Designing a minibinder for the small subunit of molybdopterin converting factor

The binder covers a surface of strands and flanking loops on the small subunit of molybdopterin converting factor from Gammaproteobacteria, where aromatic and aliphatic side chains lie among polar groups. Every structure and binding outcome described here comes from computation, and none has been measured.

Target sequence: MPEITLKLFASLAKVGPENIGGEIRKIPLQTGDTITSIAERADLSGKNLHLVILNGTYIDKDKRSSTQLSDGDTLSLWPPVVGG

Starting binder, 93 residues: QSKLERAIITITETLAKAGFKVDPEESSKSESELIITAPRTPRAIRRLKRIARSLVKKYPKVIREVRLVPSSSKSVQLRIRRTKKASDDEFVN

Structure prediction before any mutation:
């Protein structure tokens, strides 16, 4: 079953203090999934994503909806550095 | 969001936007390490050292140790050990 590894860092992680190094989730991959569609399925809609790293590589904000994911990808997400 | 969280995000962002491969490593409760992989070339090593030096100056209370180690014949790793917990709250004077 195709899947990706989603790593949620800082305040994006929903688990408690043991989450300093990030929360890891396995997300089933659907054909045509992008960074944006993965974020929606992971219940991150409406959250501000600041830093997005795919397989160690920074992905610019304007590329998120057009960047398709593959089986075995690792996607790491961080929230904004300046809170509201 | 704590000063520690903001510093960690900024450190990670700075290195990732410089074009290096970043693999944030989960570690034990007492320490955590950011691993940056770069080509084993003099130019890449100089750039990495320059950025690391700047980050240490900016975040002296967050960055505990910086090591540059070979990881293969073609790559080196910069390993940044940083404060795992919000030490600012524990260090209140």
């Amino acid at each position: 079953m195709p899947e990706i590894t989603l790593k949620l860092f800082a305040s994006l992680a929903k688990v408690g203090p043991e989450n300093i190094g990030g929360e890891i989730r396995k997300i089933p991959l659907q054909t045509g999934d992008t960074i944006t569609s993965i974020a929606e399925r992971a219940d991150l809609s409406g959250k501000n994503l600041h830093l997005v790293i795919l397989n160690g590589t920074y992905i610019d904000k304007d590329k998120r909806s057009s960047t398709q994911l593959s089986d075995g990808d690792t996607l790491s997400l961080w929230p904004p550095v300046v809170g509201g | 969001q704590s000063k520690l969280e903001r510093a960690i995000i900024t450190i990670t962002e700075t290195l990732a936007k410089a074009g290096f491969k970043v693999d944030p490593e989960e570690s034990s409760k007492s320490e955590s390490e950011l691993i940056i992989t770069a080509p084993r070339t003099p130019r890449a090593i100089r750039r990495l050292k320059r950025i690391a030096r700047s980050l240490v100056k900016k975040y002296p209370k967050v960055i505990r140790e910086v090591r540059l180690v070979p990881s293969s014949s073609k790559s080196v790793q910069l390993r940044i050990r940083r404060t795992k917990k919000a030490s600012d709250d524990e260090f209140v004077n």

At the start, the binder's first helix lies across target H50, L51, W78 and V81, while its first strand meets target F9, I53 and G56. Each mutant is made from the best design so far, and substituted positions always belong to the binder.

The first mutant changes S to K at position 30, V to S at position 69 and K to L at position 84, and predicted affinity is higher. Only loop position 84 touches the target, at I20, before and after. Leucine may suit that nonpolar neighbor better, though its effect is not isolated. All three substitutions carry forward.

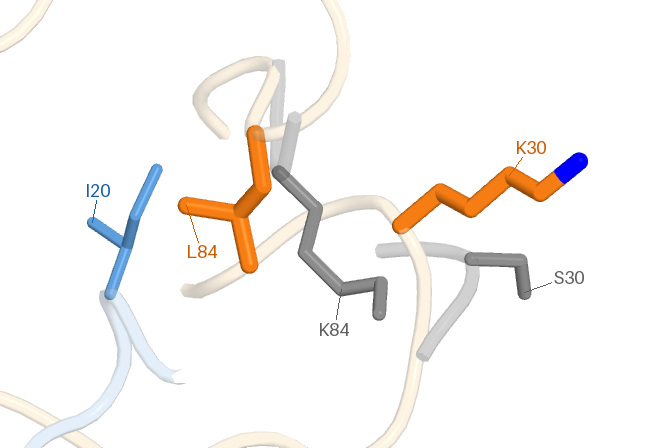
K to L at position 84 and S to K at position 30 with target I20; old side chains are gray, new ones orange and target residues blue. The close-ups each come from a single predicted structure, whose polar contacts are dashed; the description keeps to bonds found in a majority of the models.

Changing R to E at position 6, T to L at position 12 and L to K at position 84 is predicted to be neutral. In the helix, position 6 still meets target V81, while position 12 keeps target W78 but loses L51. None is adopted, and the tolerated reversal at 84 cautions against crediting that leucine alone.

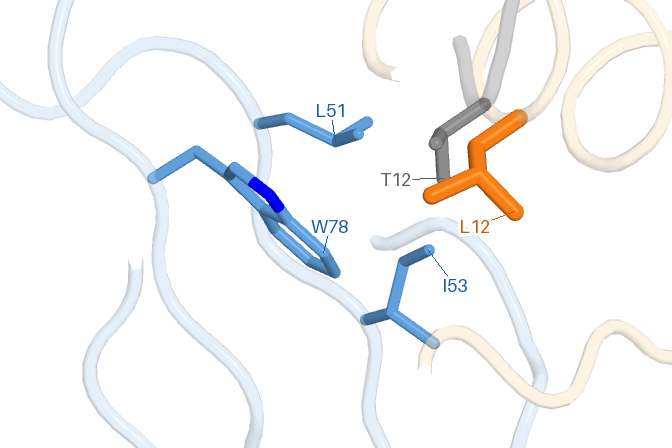
T to L at position 12, with target L51, I53 and W78.

With R to V at position 6, V to E at position 22 and E to N at position 26, predicted binding is far weaker, and the mutant is dropped. No reliable bound arrangement emerges. Binder V22 normally rests on target I53 and shares a backbone hydrogen bond with G56, so burying a charge there is a plausible but unproven cause.

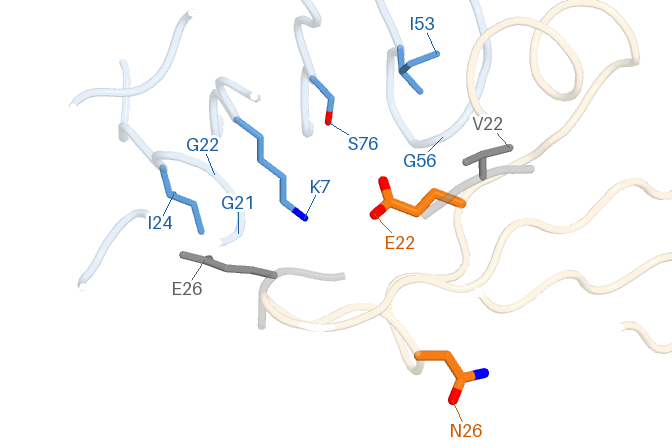
V to E at position 22 and E to N at position 26, with target residues including G21, I53 and G56.

Substituting E to L at position 5, E to H at position 26 and L to K at position 84 leaves predicted affinity about the same. The histidine, in the first strand, hydrogen bonds to the backbone of target G21 and reaches G22 and I24, but helix position 5 loses its hydrogen bonds to target S11. Gains and losses may cancel, and nothing is kept.

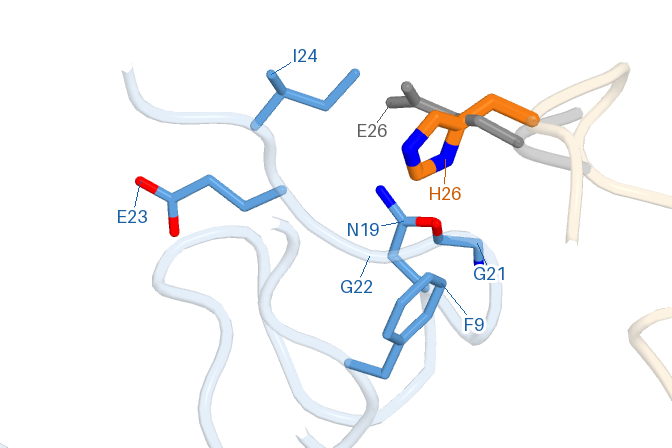
E to H at position 26, with target G21, G22 and I24.

On its own, E to I at position 26 is predicted to strengthen binding. Glutamate rests only on target G21, whereas isoleucine fits against K7, F9, G22, E23 and I24. A branched hydrocarbon probably suits the nonpolar parts of this patch, and removing the charge may favor the salt bridge that appears between binder D23 and target K7. The isoleucine is retained.

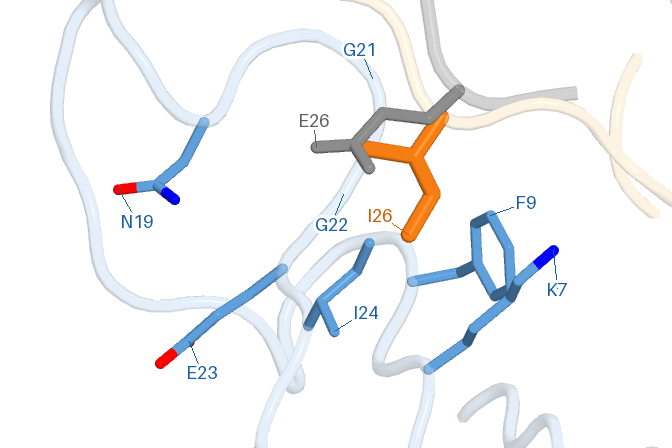
E to I at position 26, with target K7, F9 and I24.

The next mutant combines T to M at position 12, K to T at position 21 and I to E at position 26, and predicted affinity is much lower. Positions 12 and 21 keep their partners, but glutamate only grazes target F9 and G21, and binder D23 loses its salt bridge. The reversal at 26 is the likeliest cause, and the set is discarded.

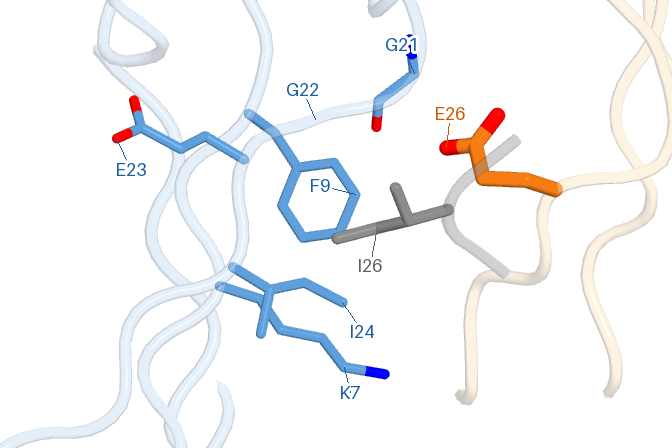
I to E at position 26, with target K7, F9 and G21.

Together, R to E at position 6, E to W at position 13 and I to F at position 26 are expected to reduce affinity greatly. Tryptophan gives up the helix's hydrogen bond to target H50, while phenylalanine covers much of the isoleucine's patch but misses target K7. Either the lost bond or the added bulk could matter. None carries forward.

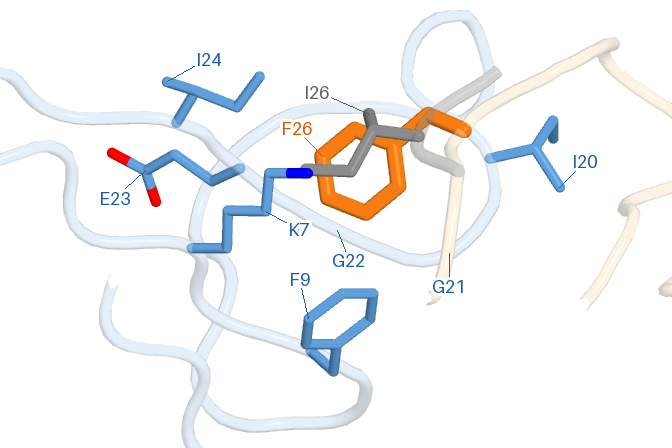
I to F at position 26, with target K7, F9 and I24.

Changing I to L at position 9, I to A at position 26 and T to D at position 41 is predicted to be deleterious. Leucine adds target H50 and L51 to its contacts, and position 41 stays off the interface. Alanine loses target K7 and E23, suggesting it is too small for the patch. The mutant is set aside.

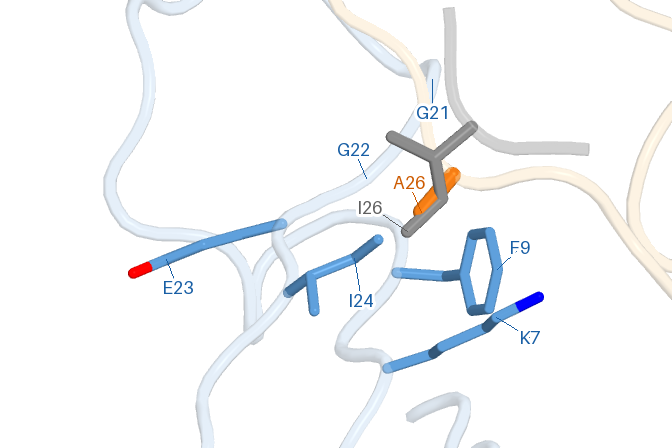
I to A at position 26, with target K7, F9 and E23.

With E to A at position 5, I to T at position 9 and S to G at position 28, predicted binding is stronger. Position 5 leaves target A10, threonine keeps target W78 and V81, and loop position 28 still only brushes target I20. These contacts do not explain the gain, but this becomes the best design so far.

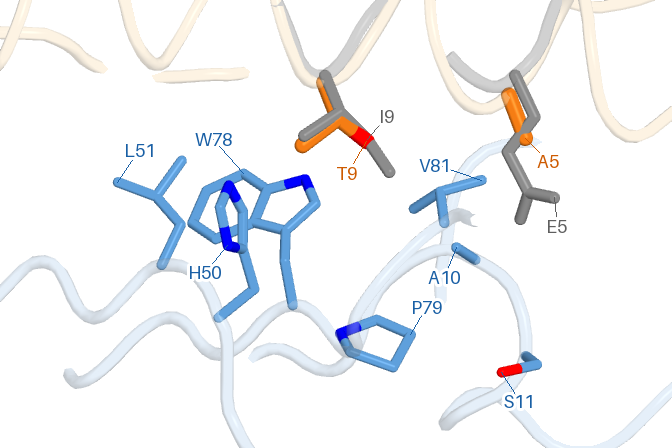
I to T at position 9 and E to A at position 5, with target A10, W78 and V81.

A single substitution, R to A at position 43, is predicted to be neutral. Neither side chain in the second helix holds a contact with the target, and arginine stays.

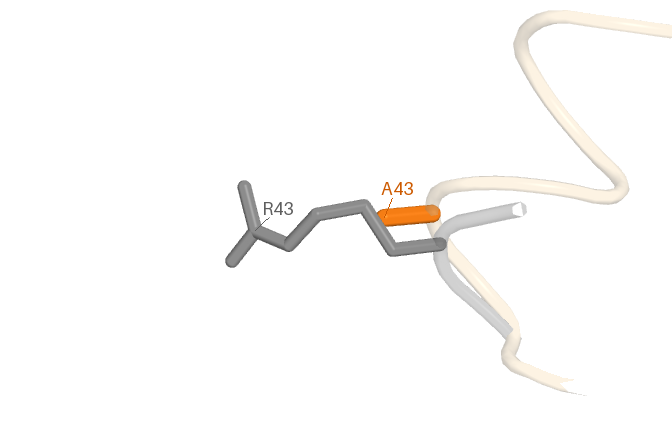
R to A at position 43, with no target residue close enough to draw.

Combining D to E at position 23, E to L at position 31 and R to A at position 43 leaves predicted binding essentially unchanged. The binder shifts, and its L31, in the second strand, meets target F9 and forms a backbone hydrogen bond with I20. Losing the salt bridge to target K7 and the contacts of binder L84 and K85 may offset this. Nothing is adopted.

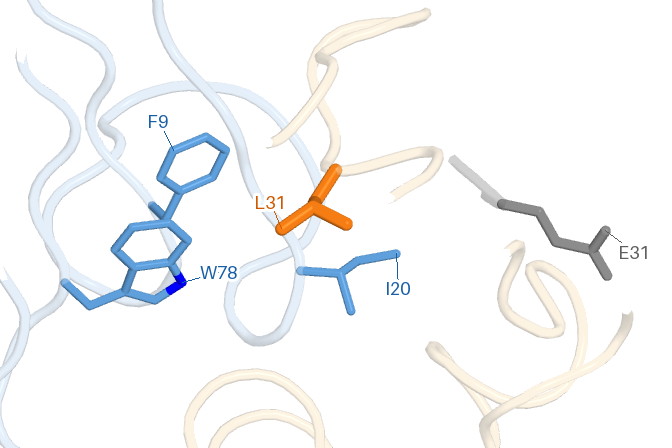
E to L at position 31, with target F9, I20 and W78 and the old binder overlaid on the new pose.

Substituting A to G at position 5, R to Y at position 6 and K to R at position 29 is predicted to weaken binding. Tyrosine loses arginine's hydrogen bond to the backbone of target V81, and position 29 loses a glancing contact with target I20. Glycine may also loosen the helix. The causes cannot be separated, and all three are dropped.

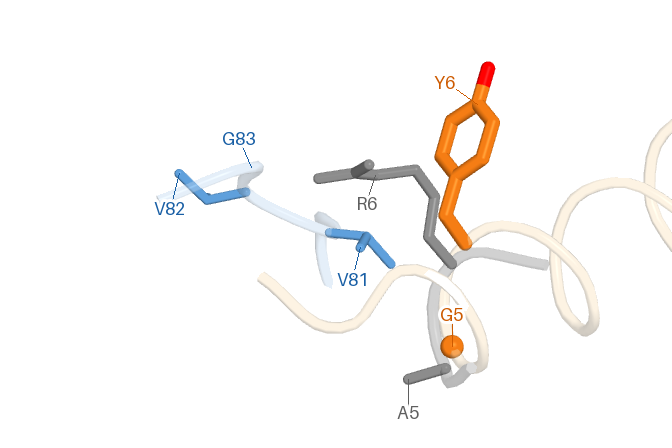
R to Y at position 6 and A to G at position 5, with target V81, V82 and G83.

After S to K at position 54, predicted affinity is about the same. This second-helix position has no lasting target contact with either residue, and serine remains.

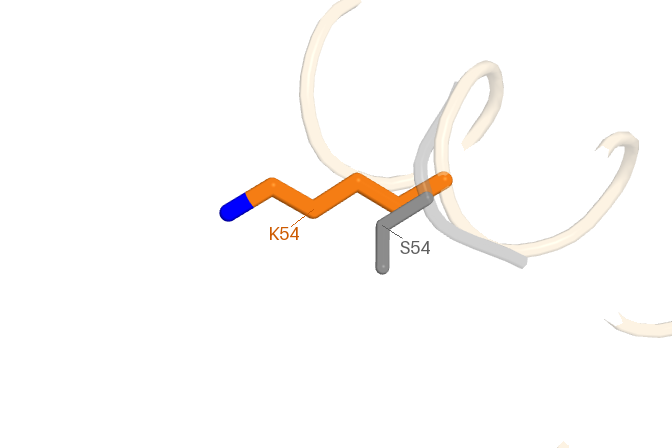
S to K at position 54, with no target residue close enough to draw.

Alone, K to Y at position 21 is expected to reduce affinity. This first-strand residue keeps its contact with target G56 and adds N55, so the contacts leave the loss unexplained. Lysine stays.

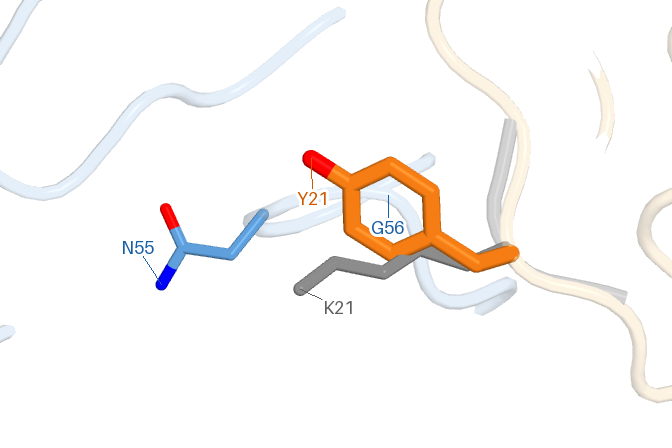
K to Y at position 21, with target N55 and G56.

Changing I to L at position 8, E to L at position 31 and T to N at position 83 is predicted to be beneficial. Of these, only L31 touches the target, at F9, a natural partner for leucine. The binder shifts, bringing its L4 onto target I20 and its R6 onto target G84, while its D23, L84 and K85 lose contacts. Since L31 also appears in a neutral mutant, its value may depend on context. All three are kept.

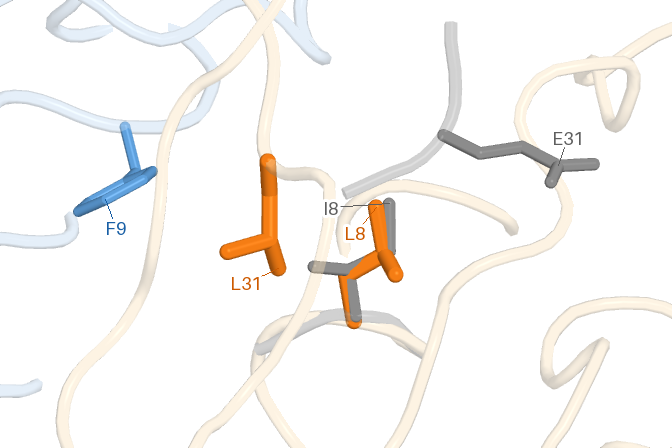
E to L at position 31 and I to L at position 8, with target F9 and the old binder overlaid on the new pose.

With K to R at position 58, R to E at position 64 and S to G at position 71, predicted binding is little changed. All lie outside the interface, although binder R6 loses its hold on target G84. None is retained.

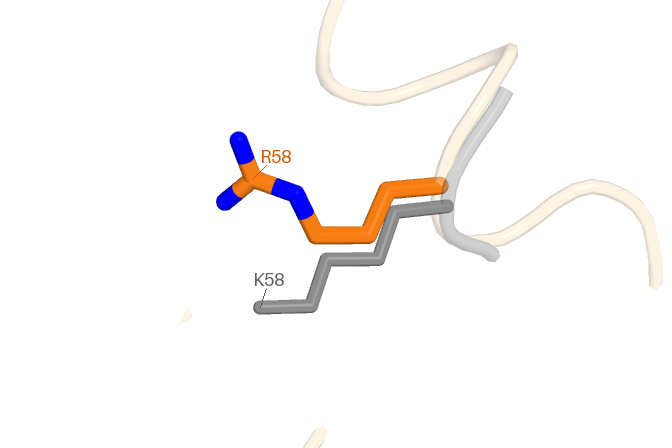
K to R at position 58, with no target residue close enough to draw.

Another mutant makes T to I at position 9, T to A at position 12 and I to E at position 26, and predicted affinity is far lower. Position 9 leaves target W78, and position 12 loses target L51. Glutamate forms a salt bridge with target K7 but loses G22 and E23, suggesting that a charge pair cannot replace the lost packing. The mutant is discarded.

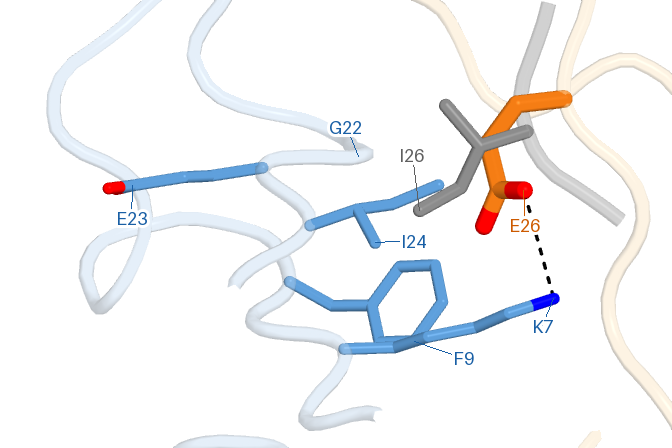
I to E at position 26, with target K7, F9 and I24.

Together, R to V at position 6, K to N at position 21 and K to T at position 29 are predicted to be neutral. Valine loses hydrogen bonds to target G83 and G84, while asparagine gains one to target N55. Threonine preserves the loop's backbone bond to target G22, which uses no side chain atoms. None carries forward.

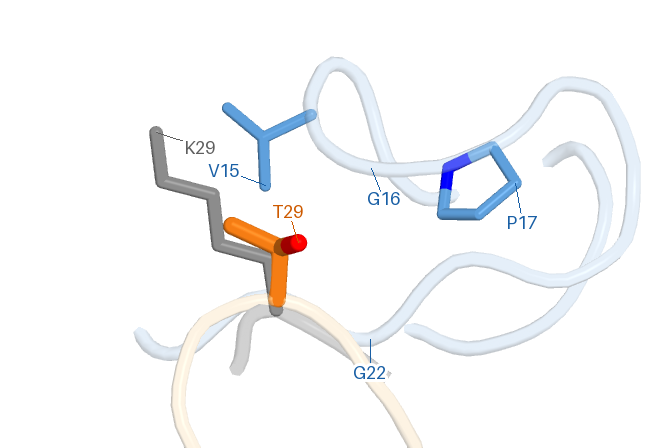
K to T at position 29, with target V15, G16, P17 and G22.

Substituting R to W at position 6 leaves predicted affinity about level. Tryptophan lies against target V81, V82 and G83, perhaps making up for arginine's lost hydrogen bonds. Arginine stays.

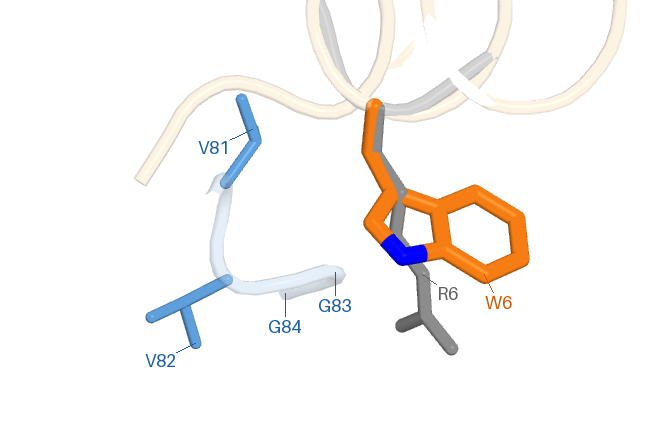
R to W at position 6, with target V81, V82, G83 and G84.

The best design overall carries the new residues A5, L8, T9, I26, G28, K30, L31, S69, N83 and L84. Its predicted binding is far stronger than the starting binder's, and its interface is modelled with confidence.

Final sequence: QSKLARALTTITETLAKAGFKVDPEISGKKLSELIITAPRTPRAIRRLKRIARSLVKKYPKVIREVRLSPSSSKSVQLRIRRNLKASDDEFVN

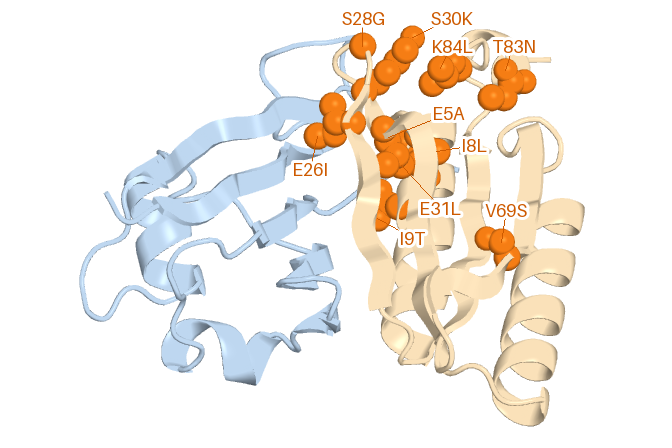
The final complex, with the target pale blue, the binder pale orange and side chains that differ from the start as orange spheres.

The predictions most clearly favor a medium-sized, branched hydrophobic side chain at binder position 26, where isoleucine meets target K7, F9 and I24. Binder P24 and L31 also cover target F9, and binder V22 pairs nonpolar contact at target I53 with a backbone bond to G56. Along the helix, the favored design places threonines 9 and 12 on target W78 and offers target H50 a hydrogen bond from binder E13. Position 6 tolerates varied chemistry.

The predictions argue against glutamate at 26 and tyrosine at 21. Less certainly, because they appear only alongside other substitutions, alanine or phenylalanine at 26, a charge at 22, tryptophan at 13 and glycine at 5 are also disfavored.